The starting design is an 87-residue helical minibinder that rests against a patch of loops on its target, an endonuclease/exonuclease/phosphatase domain-containing protein from an Acidimicrobiia bacterium.

Target sequence: MERLRVMTANLWADRVDAAGFAERVSHFDPDVVCTQELGGVAADRLAELYRFGEMNPATDFRGMGIALNRPAKVTTLELPHKGGLIALLDPTDWPMLSEPLEIVNLHFAAPAPRGVVRANIARRAQWKGFTDYLATAPEHPRLVVGDMNSTPVWLLYHRLTGRFEDAHRAVAKRFGRFPRRTWGPTPHWPRLLRIDHVFTDGVAVSDLWVVPIPGSDHSGIIFDVAD

Starting binder sequence: NILKEFAELILEDKDEEASRKVAESLLSDPAFVKILRKHGDKNAPKPTKDELEYMKKFLERKAKDKNVSEEEKKIYRKLIKFIESKL

The predicted pose of the binder on its target:
Amino acid sequence: MERLRVMTANLWADRVDAAGFAERVSHFDPDVVCTQELGGVAADRLAELYRFGEMNPATDFRGMGIALNRPAKVTTLELPHKGGLIALLDPTDWPMLSEPLEIVNLHFAAPAPRGVVRANIARRAQWKGFTDYLATAPEHPRLVVGDMNSTPVWLLYHRLTGRFEDAHRAVAKRFGRFPRRTWGPTPHWPRLLRIDHVFTDGVAVSDLWVVPIPGSDHSGIIFDVAD
Amino acid sequence: NILKEFAELILEDKDEEASRKVAESLLSDPAFVKILRKHGDKNAPKPTKDELEYMKKFLERKAKDKNVSEEEKKIYRKLIKFIESKL
Repeated sequence: MERLRVMTANLWADRVDAAGFAERVSHFDPDVVCTQELGGVAADRLAELYRFGEMNPATDFRGMGIALNRPAKVTTLELPHKGGLIALLDPTDWPMLSEPLEIVNLHFAAPAPRGVVRANIARRAQWKGFTDYLATAPEHPRLVVGDMNSTPVWLLYHRLTGRFEDAHRAVAKRFGRFPRRTWGPTPHWPRLLRIDHVFTDGVAVSDLWVVPIPGSDHSGIIFDVAD
Repeated sequence: NILKEFAELILEDKDEEASRKVAESLLSDPAFVKILRKHGDKNAPKPTKDELEYMKKFLERKAKDKNVSEEEKKIYRKLIKFIESKL
């Protein structure tokens, strides 16, 4: 059975080394690439590699994208502050799947620099918008990926794990490890925080890698979906 | 790089939970993050004396905070000694 490989990465807008990022993408050959803080140059590079998806690049933190190597319906999830993207992968075009799979790409508001109170209001509003969507969404297996701007001790993370499994933690536990951290202040720094996540409902992850993204202050997460 | 060594002191601690909480505390302070970004790149200049003293004062406040665990305080004290060695 063919594997389904997914990547999520915050690219730090125009700070990413777009050529280095594209080389990283080509090396791992993911079927789906979810991006946050997507800039125009990186979007152009992904469009050279992927025929399908939606690219909404921006010059600031608001850029988002889902690039795919097979057809999928991609829709916008309207949220306060920053919206998300949703891809629905149907077995007709995705033969490794036994049923439709939904992939949700999210980018929650950062806890700084706008201050803790303003950040909590924005994150709460995004969470409410997402839960409103879930309340009426079809029941499919679901991946929820992206930059949640939340470590495991923050309220938003606990809300997410109240509804979803943290696949990074689950895979790391299987190998007797702690999940690797994904963010540091500059691209060359050791990663200090884990704020990029892969959450699952009704689907499992078999393998997962945390990889550097040249020029970004985030590492990317690449993972294989289990049958 | 001086701030890379600083970060490695946080990451090498065997108490992963304490290490994570220390990192989260530092990175919740915008002025601290600004210093780390300004001086964290491979060829960045060393932090100024004023910047190092800001970092030290922040860490000293955390090392005395009653709501901070002893495991975290051990890390803060290591970081304070490191900053003092660079002043």

Three binder helices form most of the interface. On helix 1, L3, K4, A7 and L11 cover a largely nonpolar stretch around target W189, P190 and L192. On helix 2, E16 and S19 make polar contacts with target R181, E24 hydrogen-bonds to target T151, and L27 lies against target W183, L192 and L193. On helix 3, L36 and R37 meet target P185, and R37 also forms a salt bridge with target D217.

All structures and changes in binding described here are computed predictions, unconfirmed by measurement. Each step edits the best binder so far, called the incumbent.

## Step 1: L36Y

Following L36Y, the binder is predicted to bind about as tightly as the incumbent. On helix 3, the leucine touches target P185 and W189; the tyrosine keeps P185 but trades W189 for L192. Binder A7 also reaches L192, while binder D41 loses its hydrogen bond to target T186. Gains and losses may cancel, and the edit is not kept.

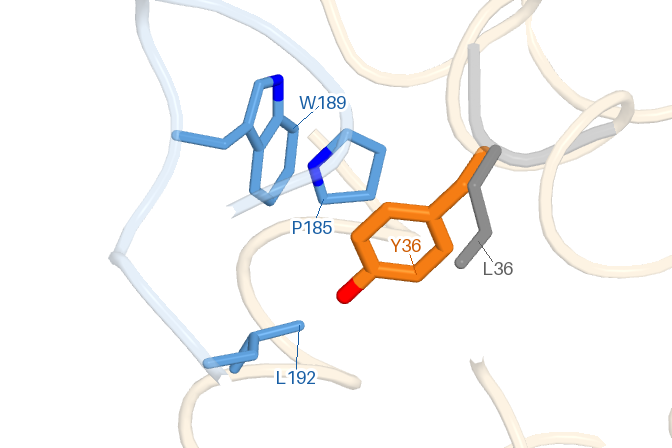
Binder edit L36Y beside target P185, W189 and L192, with the old side chain gray, the new one orange and target residues blue. Throughout, dashed lines are the polar contacts of just the one model drawn; a bond that most other predictions lack is treated as absent in the text.

## Step 2: E24R+R37M

Due to E24R+R37M, the modelled interaction is undermined. The variant cannot be placed reliably, so only the old contacts offer clues. One edit reverses the charge beside target T151 and L193. The other removes the group that bonds to target D217 and the P185 backbone. Either could be responsible, and the incumbent stays.

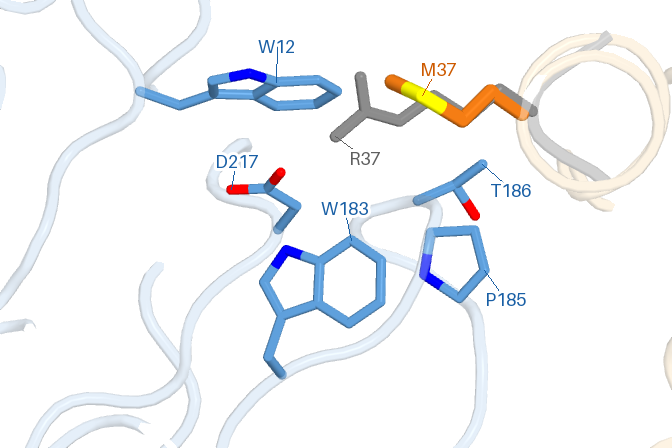
R37M, laid onto the earlier design's pose, with target W183, P185, T186 and D217.

## Step 3: E16W+E24N

In this binder, E16W+E24N reduces predicted binding. Tryptophan cannot reproduce the salt bridge from binder E16 to target R181, and asparagine has less reach than the glutamate that bonds to target T151. With no trustworthy pose for the variant, these remain possible explanations only. Both edits are dropped.

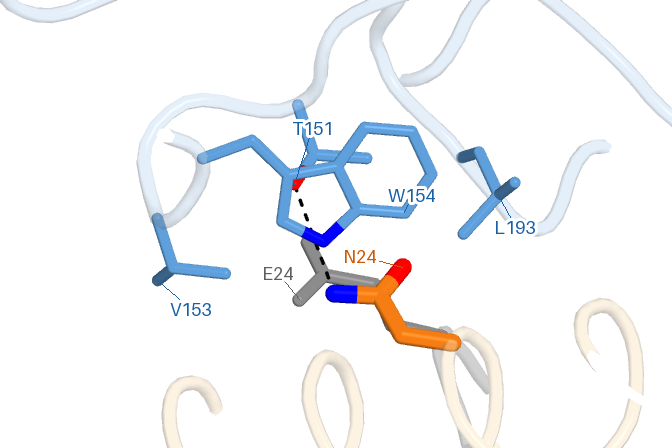
E24N with target T151, V153, W154 and L193.

## Step 4: L3R+R20D

Once L3R+R20D is introduced, the predicted interaction strengthens. On helix 1, R3 keeps the leucine's contact with target W189 and extends to target H188, hydrogen-bonding to its backbone. On helix 2, R20 only grazes the target near the like-charged R181, whereas D20 forms a salt bridge with that arginine.

Binder E16 and S19 give up their bonds to R181, while binder F6 and K21 gain contacts with target W189 and V153, respectively. Both edits make chemical sense, and neither can be credited alone. The pair is carried forward.

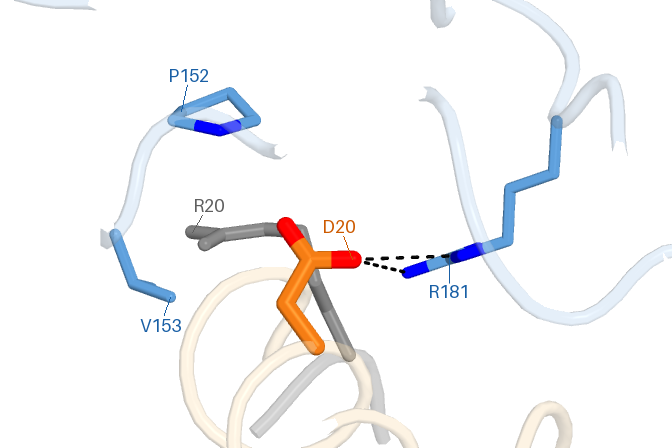
R20D with target P152, V153 and R181.

## Step 5: E16Y+E24F

Following E16Y+E24F, the binder is expected to bind more tightly. Binder E16 now makes only glancing contact, while Y16 lies against target P152, V153 and R181. Binder F24 gives up the glutamate's hydrogen bonds to target T151 and W154 and sits among target P111, W154 and L193. Meanwhile binder D20 exchanges its salt bridge for a hydrogen bond to T151.

Aromatic rings on helix 2 plausibly suit these mostly nonpolar surfaces better than carboxylates, which are costly to strip of water. Both edits join the incumbent.

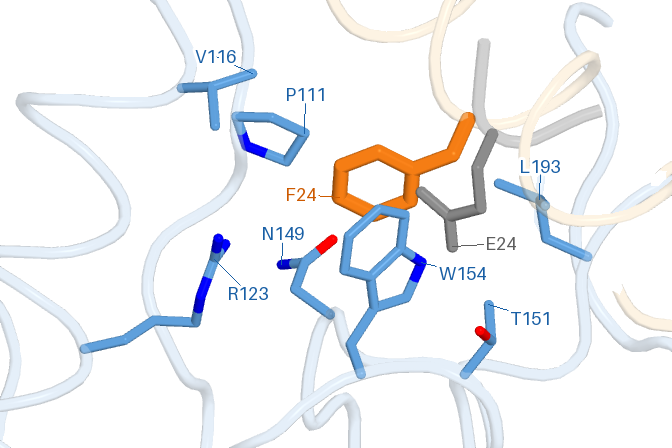
E24F with target P111, T151, W154 and L193.

## Step 6: R3L+F24E

Due to R3L+F24E, the computed interaction is undermined. Both edits restore starting residues. Binder L3 keeps target W189 but loses H188, and binder E24 recovers its hydrogen bonds but loses target P111 and L193. Even the return of the salt bridge from binder D20 to target R181 does not compensate. This suggests that polar bonds need not outweigh packing, although the two edits are not separated here. The incumbent keeps R3 and F24.

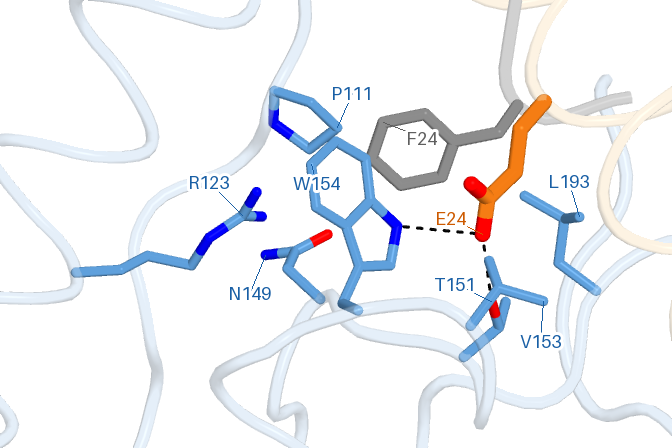
F24E with target P111, T151, W154 and L193.

## Step 7: L27V

In this binder, L27V boosts predicted binding. The leucine on helix 2 touches target P111, W183 and L193, while the smaller valine touches only W183. Binder K21 and A23 also lose contact with target W154 and L193, respectively. The contacts do not explain the gain, though relief of crowding is one possibility. V27 is carried forward.

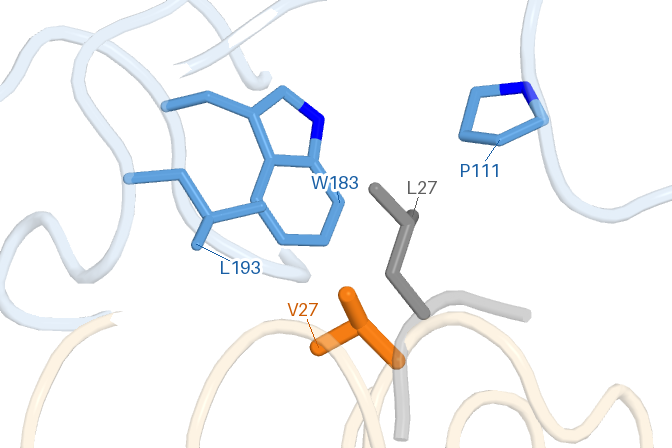
L27V with target P111, W183 and L193.

## Step 8: R3W

Once R3W is introduced, the modelled interaction persists essentially unaltered. The tryptophan still lies against target W189 but loses the arginine's contact with target H188, including the backbone hydrogen bond. That bond appears replaceable, perhaps because a broad ring against W189 makes up for it. The incumbent retains R3.

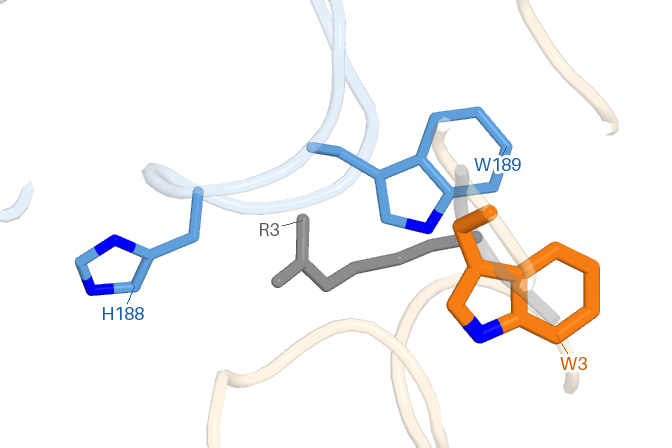
R3W with target H188 and W189.

## Step 9: L11E+S28G

Following L11E+S28G, the binder is predicted to bind far less tightly. Binder L11 rests on target R181 and L192, whereas S28 has no consistent target contact. The variant has no reliable pose. Glutamate may spoil the nonpolar fit against L192 despite the nearby arginine, and glycine may destabilize helix 2. Neither edit is kept.

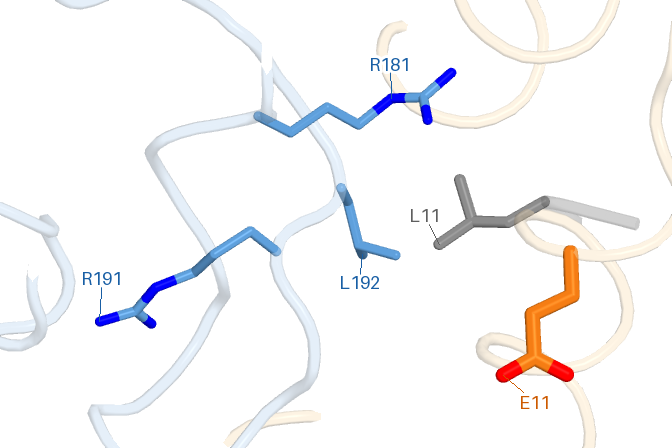
L11E, laid onto the earlier design's pose, with target R181, R191 and L192.

## Step 10: R3I

Due to R3I, the predicted interaction is undermined. The isoleucine touches target P190 instead of H188 and W189. Elsewhere, target R181 loses contact with binder Y16 and gains a hydrogen bond from binder S19. Since tryptophan at position 3 gives up H188 without evident cost, losing W189 as well is the likelier problem. R3 stays.

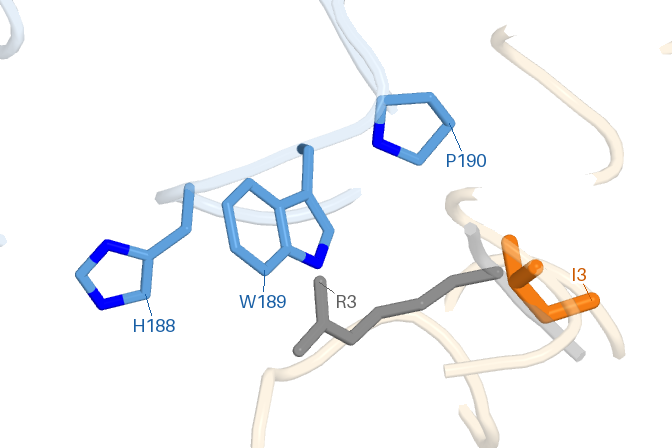
R3I with target H188, W189 and P190.

## Step 11: P30T

In this binder, P30T does not appreciably alter predicted binding. Neither proline nor threonine at this helix 3 position makes lasting contact with the target here, which fits the neutral result. The incumbent is unchanged.

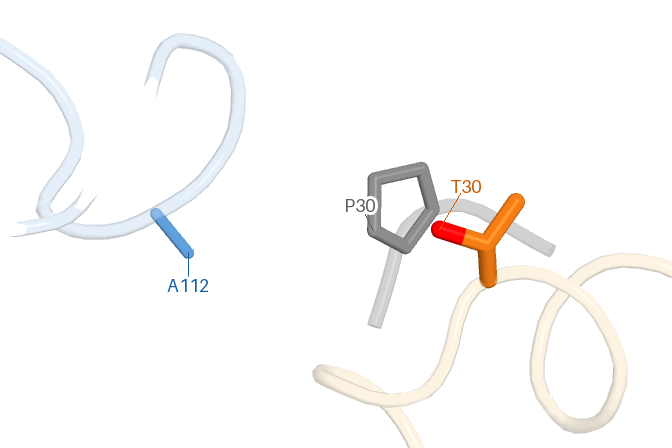
P30T with target A112.

## Step 12: D20M+R37L

Once D20M+R37L is introduced, the computed interaction weakens sharply. In the incumbent, D20 hydrogen-bonds to target T151 and R37 to the backbone of target P185. The nonpolar replacements are ill suited to either role, and the variant cannot be positioned with confidence. Losing polar anchors on two helices may explain the drop, though the share of each is unknown. Both edits are discarded.

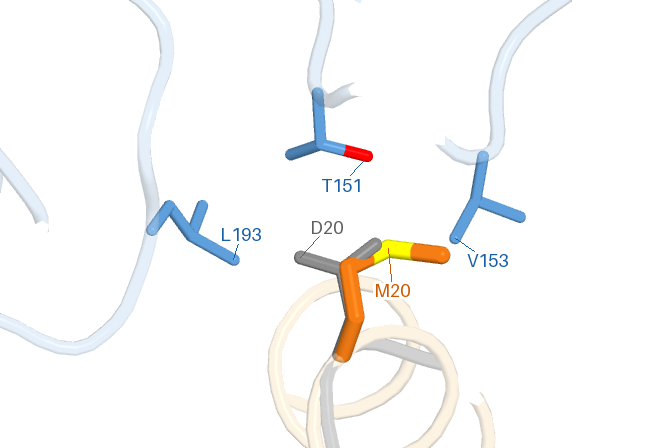
D20M, laid onto the earlier design's pose, with target T151, V153 and L193.

## Step 13: V33L

Following V33L, the binder is expected to hold the target more tightly. The valine on helix 3 has no stable contact, but the longer leucine reaches target P185, already met by binder L36 and R37. Fuller nonpolar coverage of the proline ring probably accounts for the gain. L33 enters the incumbent.

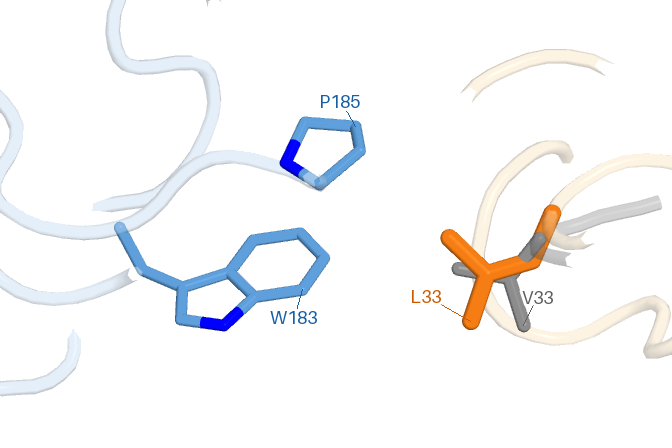
V33L with target W183 and P185.

## Step 14: N1G+D50E

With N1G+D50E, the modelled interaction is essentially undisturbed. Position 1 is at the binder's amino terminus and position 50 is on helix 4, and neither engages the target steadily before or after. The edits are not carried forward.

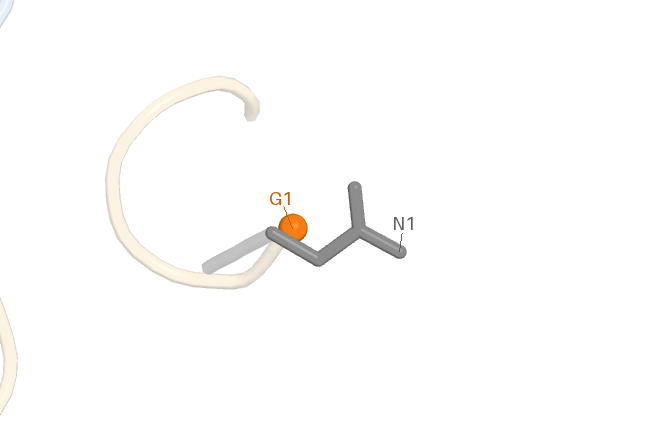
N1G, with no target residue near enough to be drawn.

## Step 15: D13A+K42P

In this binder, D13A+K42P boosts predicted binding. Both positions lie in binder loops and begin without a regular target partner. A13 still has none, but P42 settles against target H188, and binder S19 regains its hydrogen bond to target R181. Proline may help through its new contact or by stiffening the loop, though a contribution from A13 cannot be excluded. Both are kept.

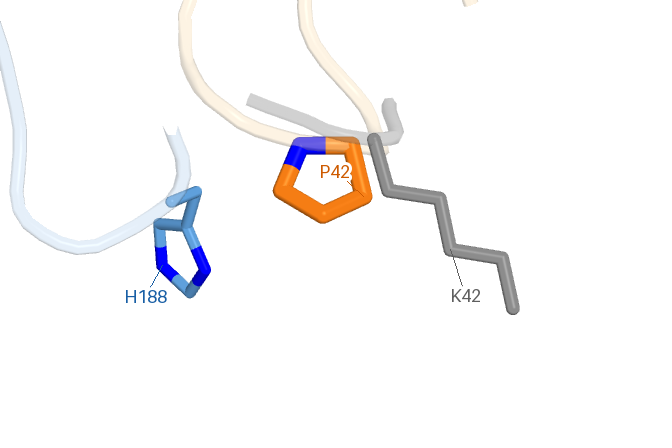
K42P with target H188.

## Step 16: L11W

Once L11W is introduced, the predicted interaction remains about as strong. The tryptophan keeps the leucine's contacts with target R181 and L192 and adds a hydrogen bond to the L192 backbone. However, binder Y16 and S19 let go of R181, and binder A7 loses target W189. Accommodating the larger ring may cost as much as it gains, and L11 stays.

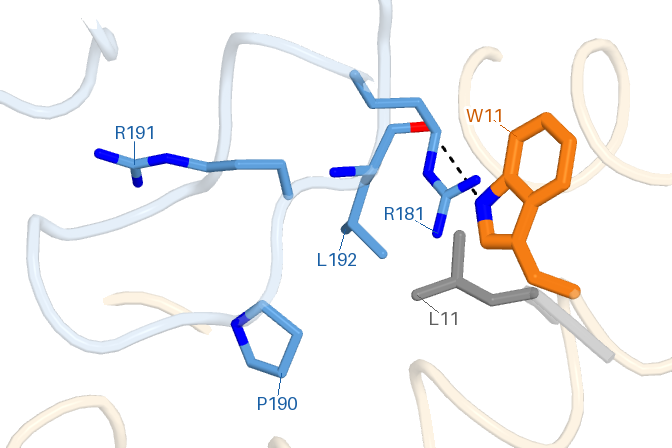
L11W with target R181, P190, R191 and L192.

## What this target wants

The best design is the incumbent from step 15, carrying L3R+D13A+E16Y+R20D+E24F+L27V+V33L+K42P. It is predicted to bind far better than the start, and its interface is modelled with confidence.

Final binder sequence: NIRKEFAELILEAKDYEASDKVAFSLVSDPAFLKILRKHGDPNAPKPTKDELEYMKKFLERKAKDKNVSEEEKKIYRKLIKFIESKL

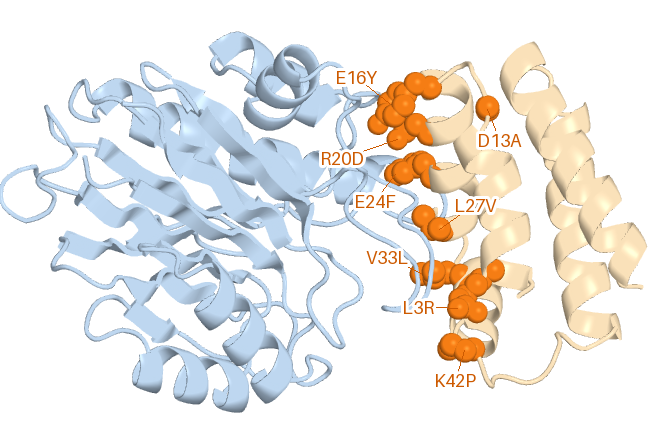
The whole final complex, with the target pale blue, the binder pale orange and side chains that differ from the start as orange spheres.

On binder helix 1, the predictions favor a large side chain at position 3 that reaches target W189, either arginine or tryptophan, supported by F6 and A7. Position 11 accepts leucine or tryptophan against target R181 and L192.

On helix 2, they favor the aromatic pair Y16 and F24, the first against target P152 and V153 and the second against target P111 and W154. Between them, binder S19 and D20 supply hydrogen bonds to target R181 and T151. At position 27, beside target W183, valine is preferred to leucine.

On helix 3, the favored arrangement puts L33 and L36 against target P185, with R37 bonding to that proline's backbone and to target D217. Binder P42, tested only together with A13, extends the interface to target H188.

The predictions argue against isoleucine at binder position 3 and against the paired edits that remove R37, above all D20M+R37L. They also strongly disfavor a negative charge at position 11 combined with glycine at 28. Overall, they favor well-fitted nonpolar side chains over the target's prolines and tryptophans, with the neighboring polar anchors left in place.